# Fitting a helical minibinder to a DUF1488 domain

This site asks a binder to cover exposed hydrophobic side chains while also accommodating the charges and backbone polar groups that lie among them. Burying a greasy surface is generally favourable, but taking water away from its polar neighbours has a price. The target is a DUF1488 domain-containing protein from Hyphomicrobiales, possibly just one domain of it, and the binder is a three-helix protein of 73 residues. Nothing here comes from experiment: the structures and the effects on binding are all computed predictions.

Target sequence: MTLIFPNRSRSYDDTRNAVRFLGYDGILEVRFFIEAAALVQSSSSNISSECLLAFDAARGSILEAAKKAYARGYQSIYMLNARDFR

Starting binder: NNNNSAARRALIREFRRLFREMQELEAGEQGLSEEDEEALLRYLIRQLRRAPIGQARREIREKREQVRRRRAQ

Co-folded model of the target and the binder:
Amino acid sequence: MTLIFPNRSRSYDDTRNAVRFLGYDGILEVRFFIEAAALVQSSSSNISSECLLAFDAARGSILEAAKKAYARGYQSIYMLNARDFR
Amino acid sequence: NNNNSAARRALIREFRRLFREMQELEAGEQGLSEEDEEALLRYLIRQLRRAPIGQARREIREKREQVRRRRAQ
């Protein structure tokens, strides 16, 4: 099946310290997160804003990494880190 | 038995219910506005309308399982 991203939505998840985004395999929702450490180098009071800006700037690479992670097999949640960009 | 229109409408009604349930289970995590959620729902319904009826039925069964798993944890 082909994983698609029908919109550009994403949000910062303070509990996971990651940016959350969704892909779809047909009508099935697939949950992805990319860790803040993969997006920015420093902590600050503006970490969420910085992560969202970094996400938007690297969206193409992040979505490709998500597709690769999805192809490796089923997971209930897909967590991406800096190594997934390499 | 060949009234795929009625069967498809029933599947779409069930999908709306499942979609809403999933969004409720994920409340606070999505970051989507109500407008964006509605646009997403319309997009997904369009996919169900275009799929062969057998495929649509299979996808709805899989969605039921997805919601069940999310509800269970």

In the starting model, target I27 projects from a loop and is surrounded by binder F15, L44, L48, E59 and K63. The end of the binder's first helix and the following loop meet target S9, S11 and R20. Its second helix covers target I4, P6 and Y24, and its third runs along target L28 and E29. Both chains have a glutamate numbered 29. Each mutant is made from the running best and compared with it, beginning with this design.

## The end of helix 1 and its neighbours

With E26→L/E62→I, the binder is predicted to bind worse. Binder E26, on helix 1, forms a salt bridge with target R20 but also sits near the like charge of target E29. Leucine removes both attraction and repulsion, and only grazes target L22 and E29. On helix 3, isoleucine rests against target L28 as the glutamate does, yet neighbouring binder K63 loses its hold on target I27 and L28, including a backbone hydrogen bond. Either edit could be responsible.

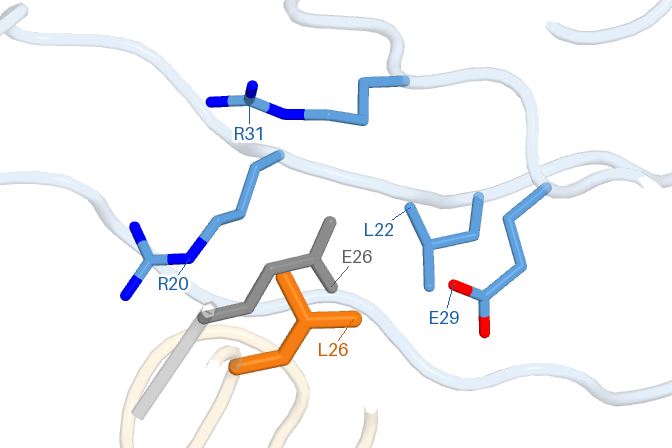
Binder edit E26→L, with the old side chain in gray, the new one in orange, and target R20, L22, E29 and R31 in blue. Throughout, dashed lines are the polar contacts of just the one model drawn; the text follows the consensus of the predictions, so the two can differ.

Reversing a charge on helix 1 with E29→R makes the binder less likely to bind, by the model. The glutamate pairs with target R20 and R31, and its backbone hydrogen bonds to target S11 and R20. Arginine keeps only the link to S11 and brings a positive charge close to R20, so the likely cause is attraction turned into repulsion.

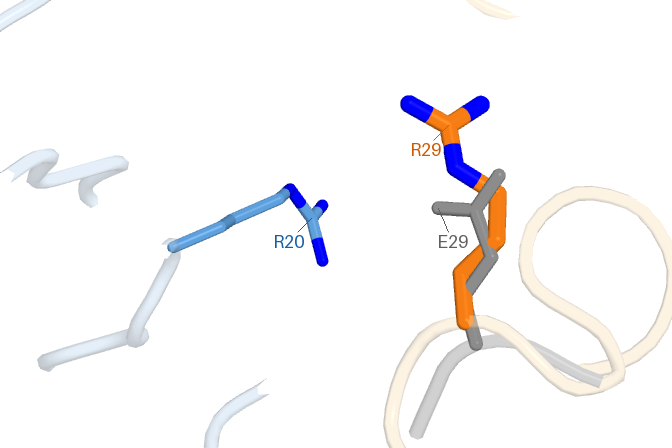
Binder edit E29→R beside target R20, with the old binder laid onto the new pose.

S33→T, in the binder loop after helix 1, leaves predicted binding about the same. Neither side chain makes a lasting contact with the target, so the added methyl group probably has little to act on. The starting design remains the running best.

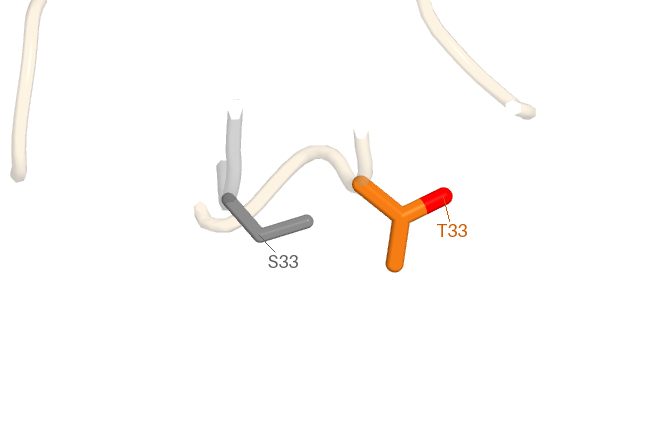
Binder edit S33→T, with no target residue near enough to be drawn.

## Helices 2 and 3 around target I27 and L28

The helix 3 mutant E62→H/Q66→Y is predicted to bind far worse. In the running best, both positions touch target L28, and binder Q66 also hydrogen bonds to the backbone of target E29. The mutant cannot be placed reliably on the target, so there are no new contacts to read. A bulky ring may be unable to replace the glutamine amide, but the two edits cannot be separated here.

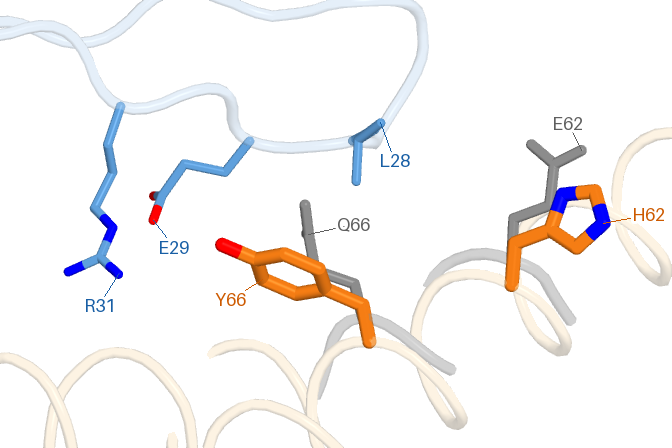
Binder edits E62→H/Q66→Y with target L28, E29 and R31.

With E62→V alone, the modelled interface deteriorates. Valine still reaches target L28, but binder K63 lets go of target I27 and binder Q66 comes off L28. The K63 hydrogen bond also disappears in the earlier isoleucine mutant, which suggests that a side chain branched at its beta carbon, generally awkward in a helix, unsettles its neighbours here.

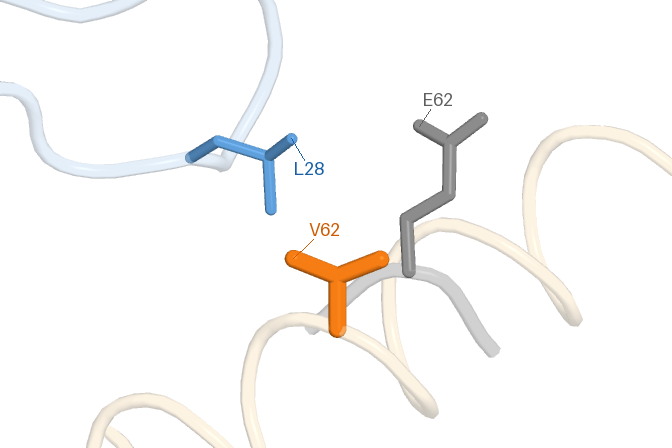
Binder edit E62→V next to target L28.

The mutant I60→L/E62→L is predicted to bind better. Locally, little changes: binder position 60 still only brushes target I27, and position 62 still lies against target L28. Binder K63 keeps its hydrogen bond, and binder Q73 gains one to target R31. Leucine may give L28 a hydrophobic partner while suiting the helix better than valine or isoleucine, though the credit belongs to the pair. Both edits enter the running best.

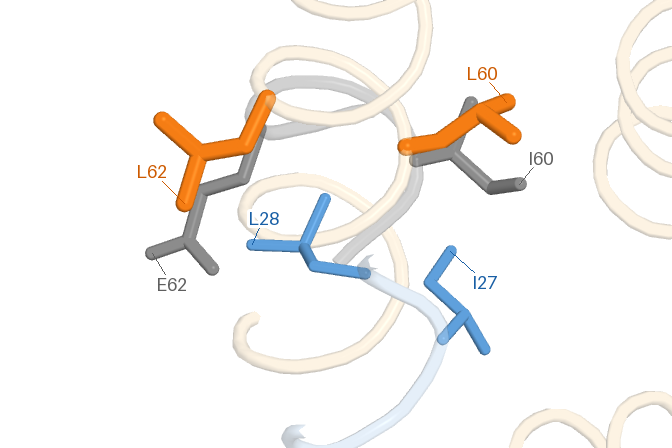
Binder edits I60→L/E62→L with target I27 and L28.

On helix 2, L44→Q improves the modelled interface. The leucine lies against target Y24 and I27. Glutamine gives up Y24, stays against I27 and adds a hydrogen bond to the backbone of target G26. Its methylene groups plausibly preserve some packing while its amide satisfies a loop backbone group, which leucine cannot do. Elsewhere, binder M22 and E26 settle against target E29 and binder Q30 against target R20, while binder L40 leaves target P6. The running best now carries Q44 along with L60 and L62.

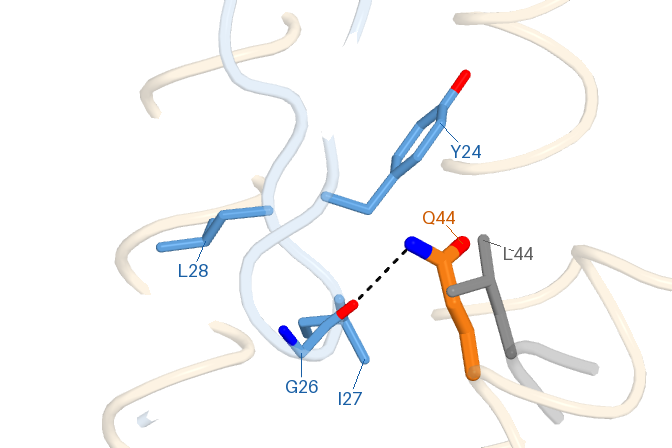
Binder edit L44→Q among target Y24, G26, I27 and L28.

Back on helix 3, Q66→R makes the binder far less likely to bind, by the model. The glutamine lies against target E29 and hydrogen bonds to its backbone. Arginine might seem a natural partner for that glutamate, but no dependable bound arrangement emerges. Perhaps the backbone bond needs the reach and geometry of glutamine, although there are no mutant contacts to confirm this.

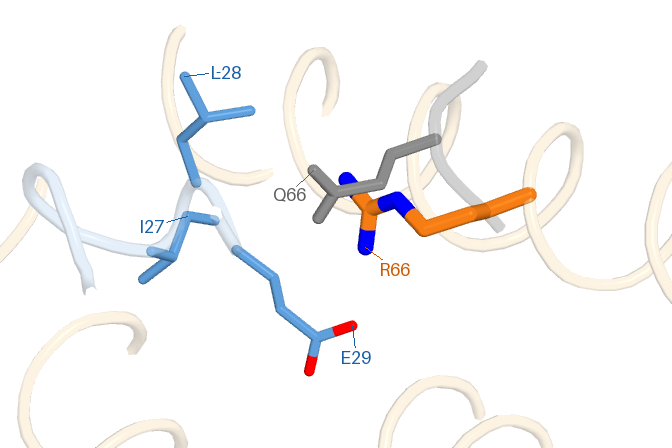
Binder edit Q66→R with target I27, L28 and E29.

## The binder loop and the flanking helices

The loop edit L32→M is predicted to make binding worse. Leucine only skims target N7, S9 and Y24, and methionine likewise skims N7 and Y24. The clearer change is at binder Q30, which loses its packing against target S9 and its hydrogen bond to that residue's backbone. Binder L32 may therefore matter mostly by holding the loop in shape.

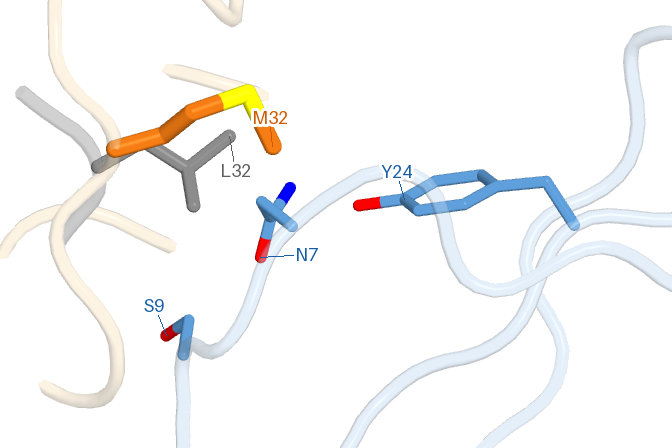
Binder edit L32→M near target N7, S9 and Y24.

The modelled interface deteriorates sharply with E26→Q/Q30→T. Binder Q30 nestles among target S9, R10, S11 and R20, hydrogen bonding to S9 and R20. The shorter threonine touches target R10, R20 and L22 but makes none of those bonds. Meanwhile, glutamine at binder position 26 forfeits the salt bridge to R20 and makes only glancing contacts. Both edits take a polar partner from the same arginine, and this mutant alone cannot apportion the damage.

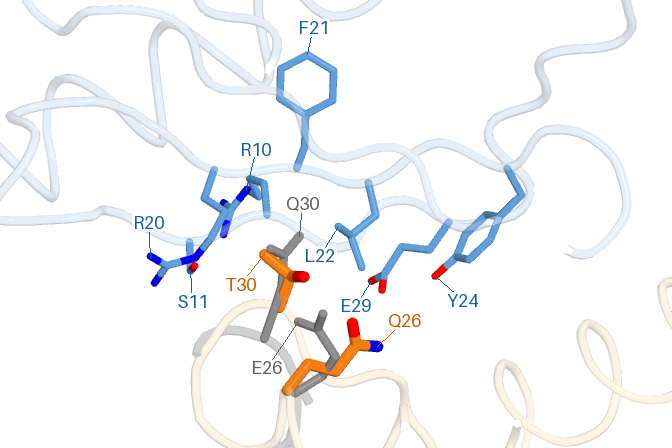
Binder edits E26→Q/Q30→T with surrounding target residues, including R10, S11, R20, L22 and E29.

With K63→Y on helix 3, the binder is about as likely to bind as before, by the model. Lysine contacts target I27 and L28 and hydrogen bonds to the I27 backbone, whereas tyrosine keeps only the packing against I27. However, binder Q44 moves its hydrogen bond from the backbone of target G26 to that of I27, and binder Q47 comes to rest on G26. This rearrangement may offset the loss. The running best keeps its lysine.

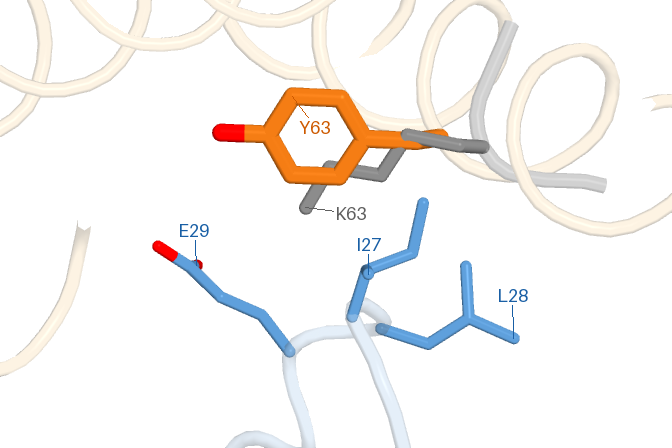
Binder edit K63→Y beside target I27, L28 and E29.

Combining edits on helices 1 and 2, the binder mutant E29→S/L40→I is predicted to bind much worse. Serine makes a backbone hydrogen bond to target R20 but loses the glutamate's salt bridge and packing there, as well as the link to target S11. Isoleucine keeps the leucine's contact with target Y24 and adds target P6. Binder Q30 also loses its bond to the backbone of target S9. The missing carboxylate is the natural suspect, given the arginine result at this position, but L40→I may contribute.

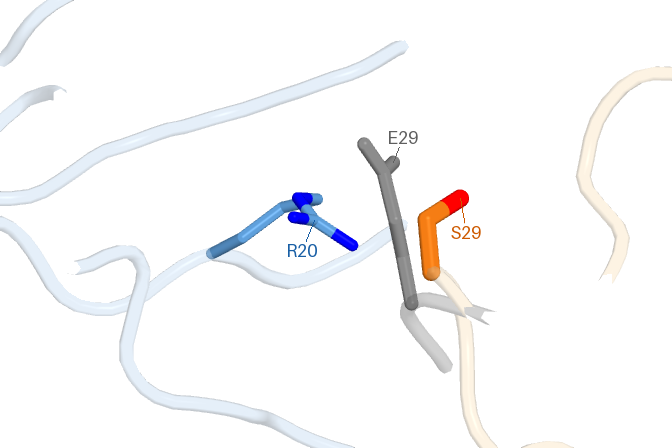
Binder edit E29→S next to target R20.

Q30→T on its own leaves the binder far less likely to bind, by the model. The glutamine's network across target S9, R10, S11 and R20 shrinks to a hydrogen bond from the binder backbone to S9, and binder D36 comes away from target N7. A new bond from binder R69 to target Y74 does not make up for it. Threonine is probably too short to span this patch, and this edit could by itself account for the large loss with E26→Q/Q30→T.

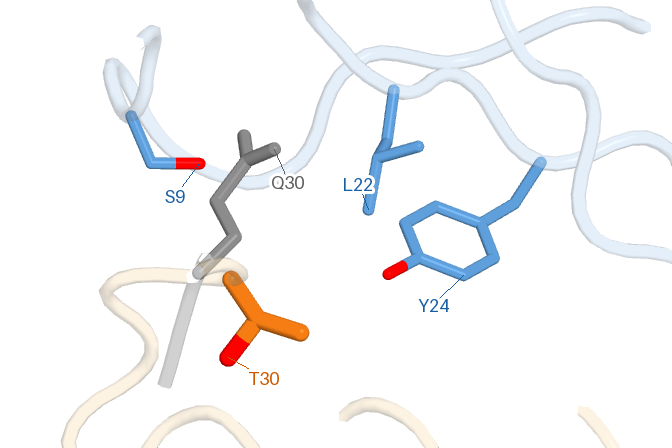
Binder edit Q30→T with target S9, L22 and Y24, the old binder laid onto the new pose.

## Around target E29 and Y24

Q66→H causes the modelled interface to deteriorate severely. Histidine hardly reaches target E29, and the glutamine's hydrogen bond to that backbone is gone. Binder K63 picks up a salt bridge with target E29, but this does not rescue the mutant. Together with the arginine and tyrosine mutants, this suggests that position 66 needs a flexible amide that can reach the target strand's backbone.

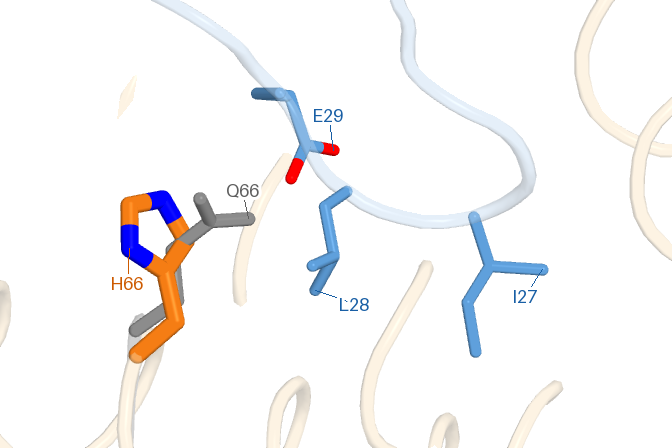
Binder edit Q66→H alongside target I27, L28 and E29.

For E26→Q/L32→M, the prediction is worse binding. Glutamine replaces the like-charge approach to target E29 with a hydrogen bond, and binder R70 gains a salt bridge to the same residue. In exchange, target R20 loses its salt bridge with binder position 26 and its packing with binder Q30. Methionine, like leucine, makes only light contact with the target. Since L32→M is unfavourable by itself, the effect of E26→Q is uncertain, beyond failing to rescue it.

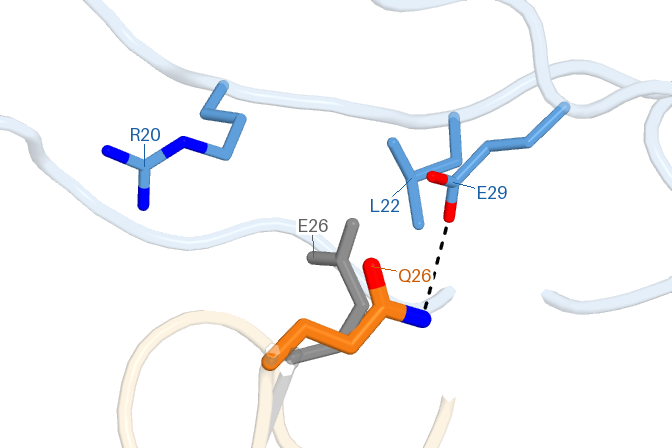
Binder edit E26→Q with target R20, L22 and E29.

The helix 2 mutant D36→N/L40→Y is far less likely to bind, by the model. In the running best, binder D36 leans on target N7 and binder L40 on target Y24. The mutant has no trustworthy placement, so contacts cannot explain the result. Tyrosine might crowd the space beside Y24, but the loss of the aspartate's charge could matter too.

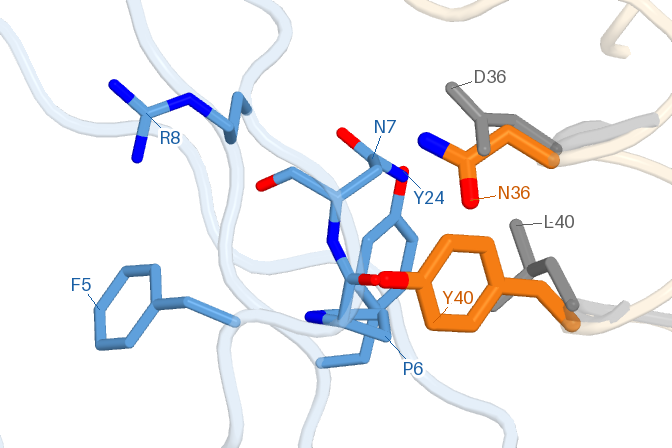
Binder edits D36→N/L40→Y with target F5, P6, N7, R8 and Y24, the mutant laid onto the earlier design's pose.

## The interface as a whole

The best design overall carries L44→Q/I60→L/E62→L. It is predicted to bind far better than the starting binder, and its interface is modelled with confidence.

Final binder: NNNNSAARRALIREFRRLFREMQELEAGEQGLSEEDEEALLRYQIRQLRRAPIGQARRELRLKREQVRRRRAQ

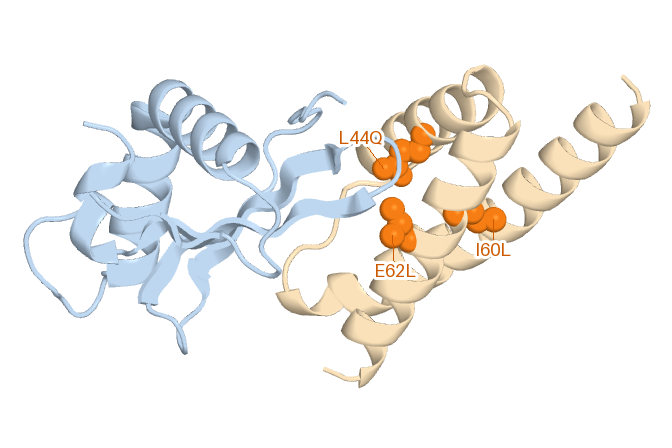
The whole final complex, with the target in pale blue, the binder in pale orange and the side chains that differ from the start as orange spheres.

The predictions favour a binder that covers target I27 and L28 while hydrogen bonding to the backbone around them. Binder F15 and L48 provide hydrophobic cover for I27, although neither is varied here. Glutamine is preferred to leucine at binder position 44, where it reaches the backbone of target G26, and to every replacement tried at 66, where it reaches that of target E29. Leucines at binder positions 60 and 62 are favoured as a pair.

Around target R20 and S9, the predictions favour glutamate at binder position 29, glutamine at 30 and leucine at 32. Keeping binder E26, D36 and L40 is prudent, though they change only in combination with other edits. Threonine at 33 and tyrosine at 63 are tolerated without gain.

The changes to avoid, by the model, are a positive charge at binder position 29, a short side chain at 30, beta branching at 62, and a ring or arginine at 66. At this site, keeping a well-placed amide appears to be worth more than picking up a new salt bridge or hydrogen bond elsewhere.